Interviewer: The target is a bacterial methylated-DNA--protein-cysteine methyltransferase: MTGFLCQQGGETGQVMDERLIYEILSVVEEIPAGRVATYGQIARLIGREKNARLVGRVLSDASHYGEFPCHRVVNHAGRLAPGWPEQRTLLENERVTFLPDGRVDMKHFQWDGGAAGQEAR

The starting design is a 73-residue minibinder: NLRRFLRRFLSPEEFEFLYEIMYRIINALTELLRYVGGRARRRLRRIVQLLIRIHFEIFEDDDAAAARRRRRQ

Here is the predicted structure of the unmutated complex.
Amino acid sequence: MTGFLCQQGGETGQVMDERLIYEILSVVEEIPAGRVATYGQIARLIGREKNARLVGRVLSDASHYGEFPCHRVVNHAGRLAPGWPEQRTLLENERVTFLPDGRVDMKHFQWDGGAAGQEAR
Amino acid sequence: NLRRFLRRFLSPEEFEFLYEIMYRIINALTELLRYVGGRARRRLRRIVQLLIRIHFEIFEDDDAAAARRRRRQ
């Protein structure tokens, strides 16, 4: 079950480029169960490395575009999305573990980005 | 930008406390959406979305610092 924010994102916001939205969601779909990706990783994979905040905003509105595993996206530090209390449980169901302060254990669970699109740098 | 301004004036502990407060407020208002319908729900949802945008502005680094660190490596 997705959070309420995924259900009504476009009602108050600016019109966003649907191509950009689906580029982001296509990357989100590639994140394996049991792994997480950061907003910055997604931004880099779609060629917009300076737009992690934009990625976060798009994903908070993603409910208009169907069901995507957006729960697998966290910030650089492993912090969960605001306004989505179910996100932790969804990740725990995929056996992702958390540090004592509530952040994802990024050392062990961060996705490698598929290796094909982004090389180690 | 707002993140840089706040980090200049807040200790690391105060900044973390701000994160916790905003996170809790946003989640509480999101839960409230379950009990509200119609026009009131739409208005509350807009408020929650605005707060989420502000949260990302404050606490999500656009990778500028991370990108600078990677360039320095």

Where do they meet?

Designer: The binder's second and third helices gather around target Pro82, while the following loop lies by target Tyr39, Ala52 and Arg53. The site is rich in positive charge, including target Arg57 and Arg79. All structures and outcomes here are computed, not measured.

Interviewer: Is the binder's Glu60 to Leu mutant likely to gain or lose affinity?

Designer: It is predicted to gain, and becomes the baseline. Leucine keeps this loop position against target Tyr39, Ala52 and Arg53, though it leaves Asn75. The binder shifts, bringing its Ala66 against target His76. A hydrophobic side chain may suit the tyrosine ring and alanine methyl better than a carboxylate does.

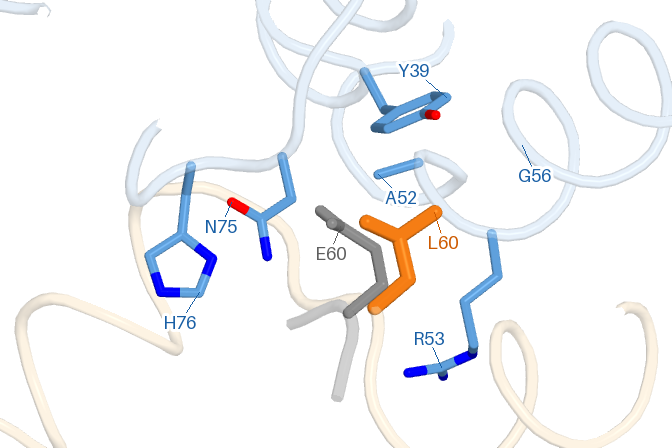
Glu60 (gray) to Leu (orange), with target residues including Tyr39, Ala52 and Arg53 in blue. These views use one predicted model apiece and draw its polar contacts as dashes; the discussion ignores those that don't recur across predictions.

Interviewer: What does Gln49 to Lys do to affinity?

Designer: Nothing discernible is predicted, so the baseline stays. Neither residue at this third-helix position keeps a contact with the target. Binder Phe56 slips off target Pro82, with no evident cost.

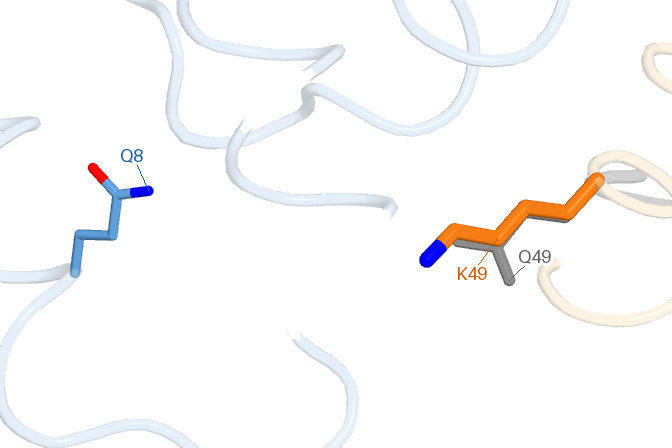
Gln49 to Lys, with target Gln8.

Interviewer: Could Leu60 to Thr give a tighter hold?

Designer: No, the modelled hold is looser. Threonine meets the same three target residues and adds a backbone hydrogen bond to Arg53. Meanwhile, binder Tyr19 replaces Tyr23 in bonding to the backbone of target Leu80. Since leucine outdoes both glutamate and threonine, the position seems to prefer a sizeable nonpolar group.

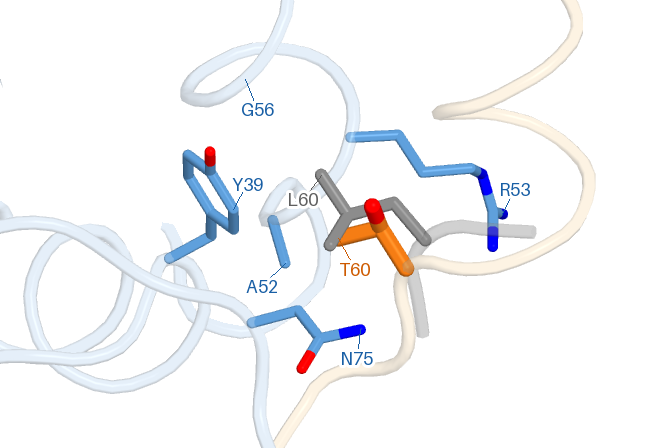
Leu60 to Thr, with target Tyr39, Ala52 and Arg53.

Interviewer: Does Glu20 to Ala damage binding?

Designer: It does; predicted binding suffers badly. Glu20, on the second helix, forms a salt bridge with target Arg79. Alanine has neither the charge nor the reach and makes no lasting contact, which suggests that this pairing matters.

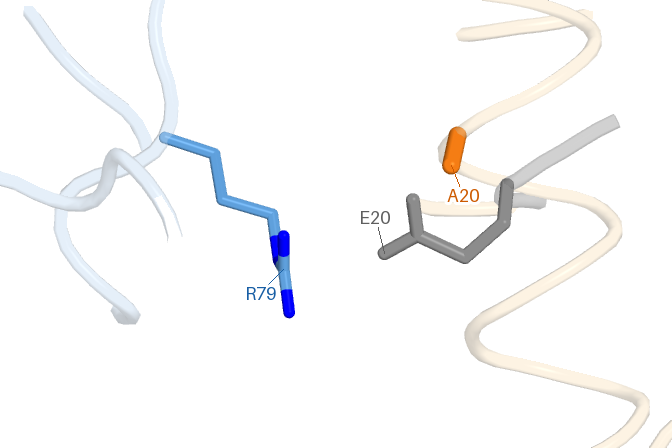
Glu20 to Ala, with target Arg79.

Interviewer: Would Glu57 to Lys gain or lose affinity?

Designer: It is expected to lose a great deal. In the baseline, this third-helix glutamate only brushes target Arg53, and lysine finds no stable partner. Binder Tyr23 also loses its bond to target Leu80, and binder Ala66 leaves target His76. Placing positive charge near the target's arginines is a plausible cause.

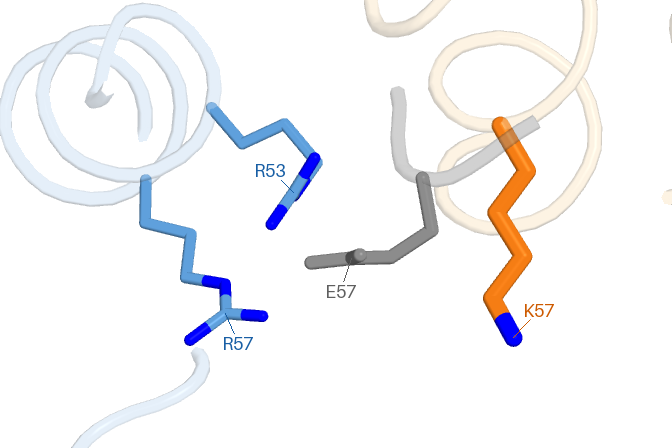
Glu57 to Lys, with target Arg53 and Arg57.

Interviewer: How does Ala66 to Thr affect affinity?

Designer: Computed affinity decreases. Both residues rest against target His76 from the fourth helix, so the local contacts don't explain it. Farther away, binder Tyr23 again loses its hydrogen bond.

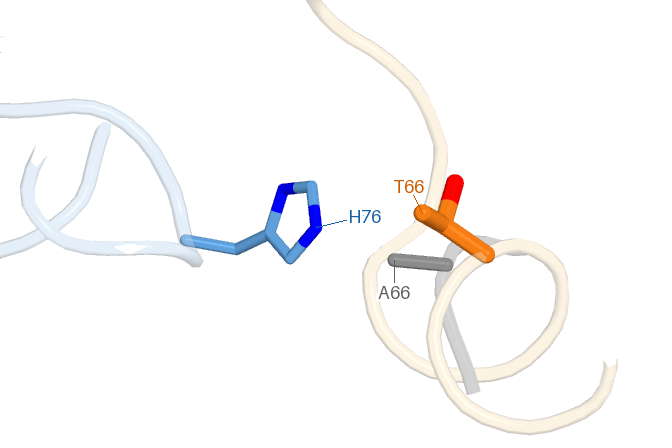
Ala66 to Thr, with target His76.

Interviewer: Could Asp62 to Gln tighten the hold?

Designer: No, it is predicted to loosen. This loop aspartate grazes target Glu49, Lys50 and Ala52, whereas glutamine has no persistent contact. Such light contacts explain little, but the negative charge may help near a positive surface.

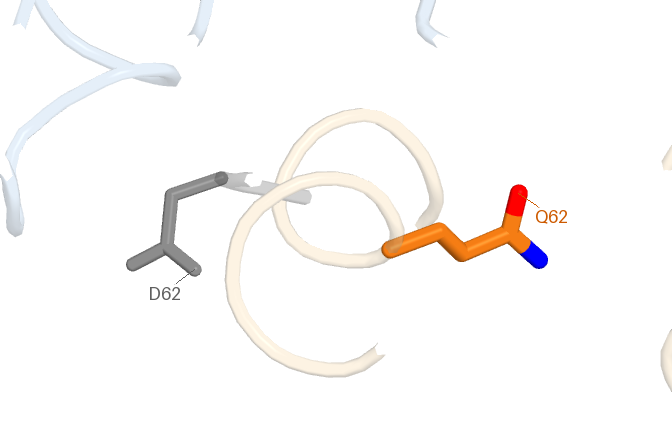
Asp62 to Gln, with the old binder laid onto the new pose.

Interviewer: Is binding harmed by Asp61 to Phe?

Designer: Yes, severely, in the prediction. The aspartate lightly touches target Ala52 and His76 from the loop, while phenylalanine lies against target Arg53. The binder moves, losing its Tyr23 hydrogen bond and its Ala66 contact. The new packing apparently cannot make up for the lost charge and altered fit.

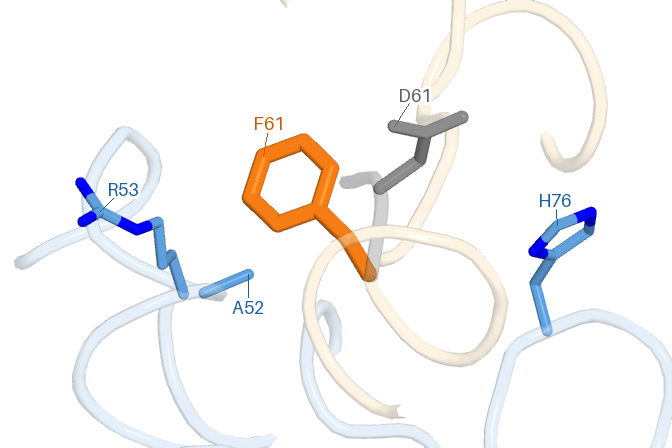
Asp61 to Phe, with target Ala52, Arg53 and His76.

Interviewer: Is Tyr23 to Ser likely to raise or lower affinity?

Designer: The prediction is a large drop. From the second helix, tyrosine lies against target Leu80 and Pro82 and hydrogen-bonds to the Leu80 backbone. Serine also has a hydroxyl, but keeps none of these contacts, presumably because it is too short.

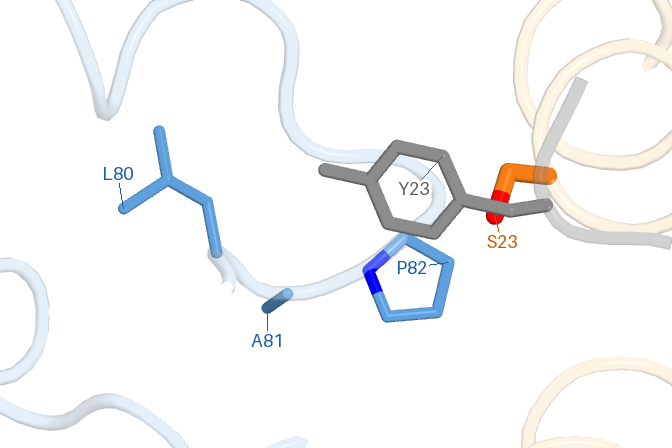
Tyr23 to Ser, with target Leu80, Ala81 and Pro82.

Interviewer: What is the effect of Tyr23 to Met?

Designer: Predicted affinity falls below the baseline, though less steeply than with serine. Methionine still reaches target Pro82 but loses both interactions with Leu80. Together, the two mutants suggest that hydrophobic bulk does part of the job, and tyrosine's ring and hydroxyl do more.

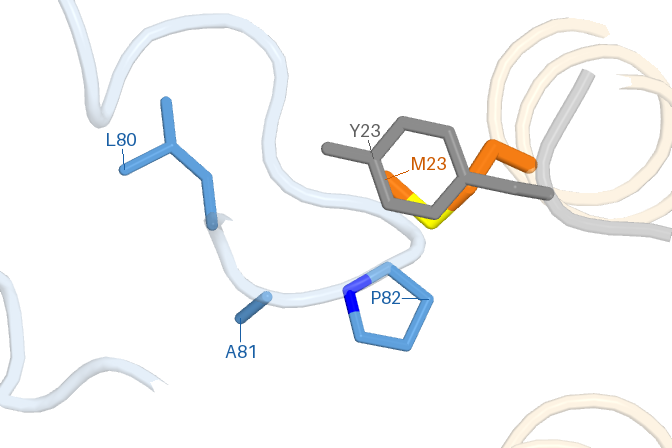
Tyr23 to Met, with target Leu80, Ala81 and Pro82.

Interviewer: Might Asp63 to Gln give a firmer grip?

Designer: No, the modelled grip is weaker. This loop aspartate skims target Thr38, Gly40, Gln41, Arg44 and His76, while glutamine settles on nothing. The binder shifts and its Ala66 leaves target His76. Here too, removing negative charge may be the cost.

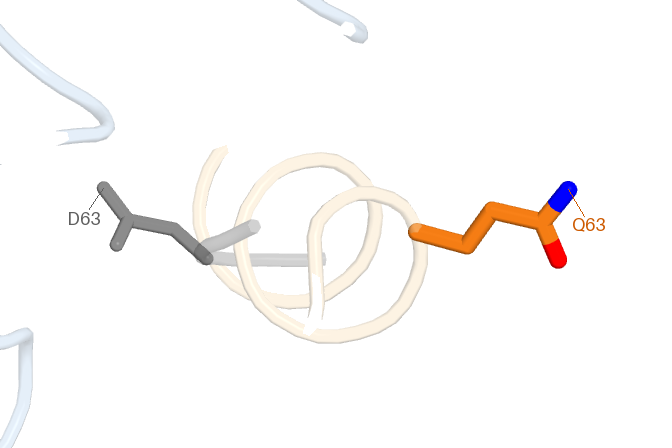
Asp63 to Gln, with the old binder laid onto the new pose.

Interviewer: Does Phe56 to Arg damage binding?

Designer: It does; predicted binding suffers. On the third helix, phenylalanine spans target Tyr39, Gly56, Ser60 and Pro82. Arginine meets only target Gly56 and Arg57, the pose changes, and binder Tyr23 loses its hydrogen bond. An uncharged ring probably fits this patch better than another positive group.

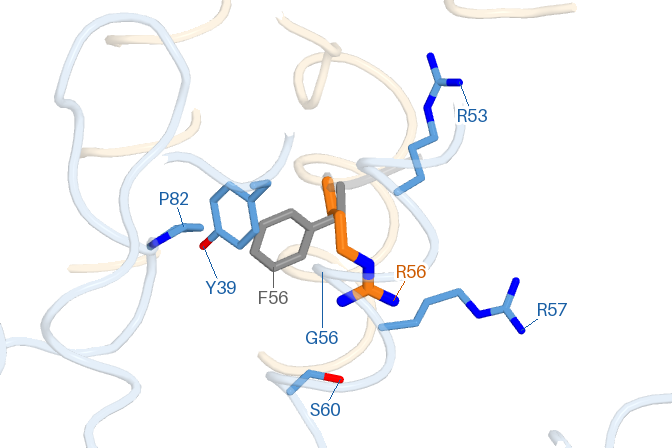
Phe56 to Arg, with target Tyr39, Gly56, Arg57, Ser60 and Pro82.

Interviewer: Should His55 to Tyr gain or lose affinity?

Designer: It is predicted to gain substantially, and joins Leu60 in the new baseline. This third-helix position stays against target Pro82, and tyrosine adds a hydrogen bond to target Arg79, probably thanks to its longer reach. Other contacts form too: binder Tyr19 bonds to target Asn75, binder Tyr23 meets target Arg79, and binder Asp62 bonds to the backbone of target Tyr39. Binder Ala66 lets go of target His76.

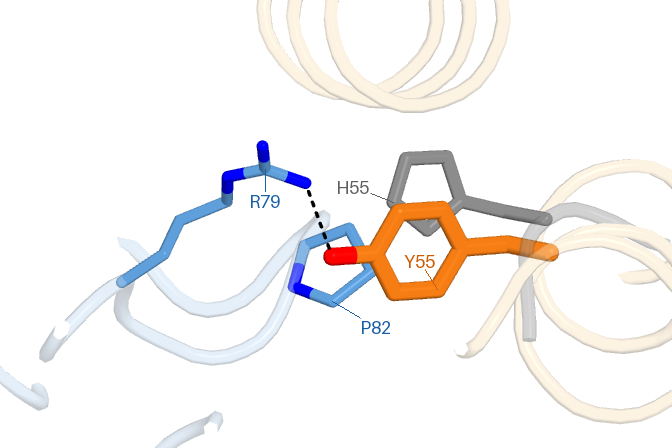
His55 to Tyr, with target Arg79 and Pro82.

Interviewer: How does affinity respond to Ala66 to Tyr?

Designer: It decreases in the prediction. Ala66 now has no regular partner, and tyrosine only grazes target Gly40. Binder Ala64 loses its packing and backbone bond with target Glu49, and binder Arg70 loses its bond to target His76. The larger side chain may unsettle the fourth helix.

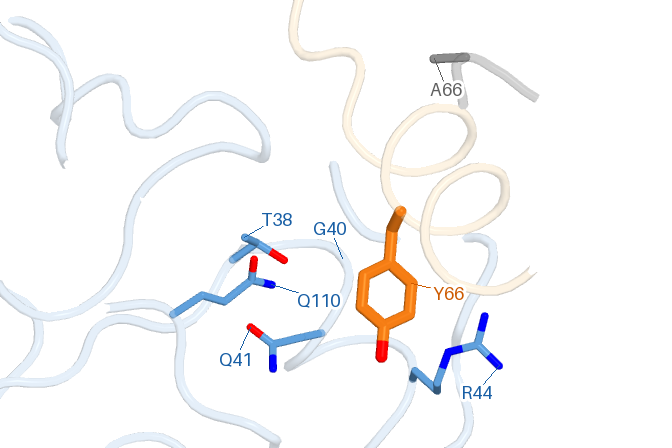
Ala66 to Tyr, with the old binder laid onto the new pose beside target Thr38, Gly40, Gln41 and Arg44.

Interviewer: Could Asp63 to Glu strengthen the hold?

Designer: No, the computed hold is far looser. In this baseline, Asp63 rests on target Lys50 and forms a salt bridge with target Arg53. Glutamate instead bonds to target Thr38, pairs with Arg44 and touches His76. The binder shifts, its Leu60 leaves target Ala52, and its Asp62 leaves target Tyr39. Charge alone seems insufficient: both longer residues tried here, glutamine and glutamate, change the pose.

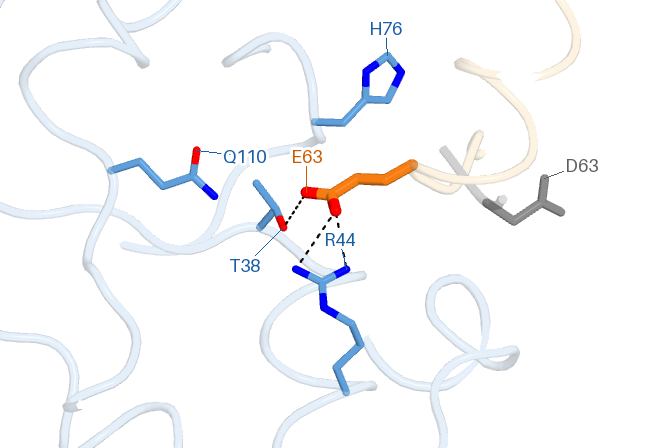
Asp63 to Glu, with the old binder laid onto the new pose beside target Thr38, Arg44 and His76.

Interviewer: Does Glu57 to Asp hurt binding?

Designer: It doesn't; predicted binding is about level, and the baseline keeps glutamate. Both residues make a backbone hydrogen bond to target Arg53 and a salt bridge with target Arg57, against which aspartate also packs. Given the lysine result, charge appears to matter more than length here.

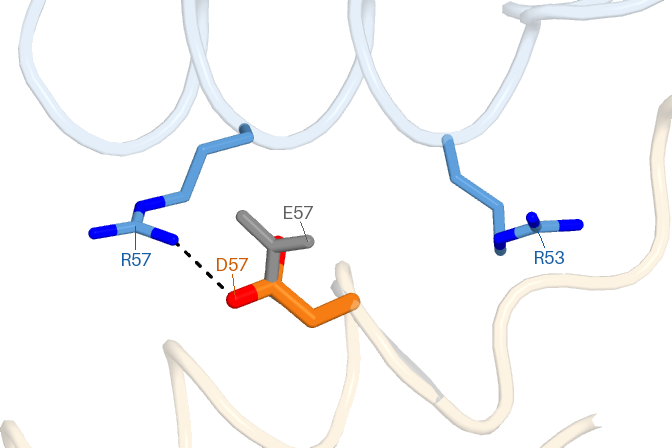
Glu57 to Asp, with target Arg53 and Arg57.

Interviewer: Which design comes out best overall?

Designer: The one carrying two substitutions, Glu60 to Leu and His55 to Tyr. It has a confidently modelled interface and is predicted to bind far better than the start.

Its sequence is: NLRRFLRRFLSPEEFEFLYEIMYRIINALTELLRYVGGRARRRLRRIVQLLIRIYFEIFLDDDAAAARRRRRQ

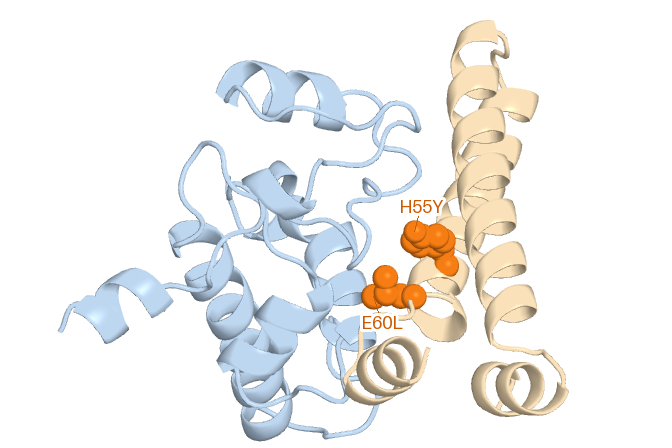
The final complex, with the target pale blue, the binder pale orange, and binder Tyr55 and Leu60 as orange spheres.

Interviewer: What does this target want from a binder?

Designer: The predictions favor aromatic residues around target Pro82: phenylalanine at binder position 56, and tyrosines at 23 and 55, which also hydrogen-bond to target Leu80 and Arg79, respectively. Beside them, binder Leu60 suits the patch at target Tyr39 and Ala52.

Around that core, they favor acidic binder residues: Glu20 facing target Arg79, either acid at 57 facing target Arg57, and the loop aspartates at 61 to 63. They argue against positive charge at binder positions 56 and 57, removing those acids, trading away the ring at 23, lengthening the side chain at 63, or adding bulk at 66.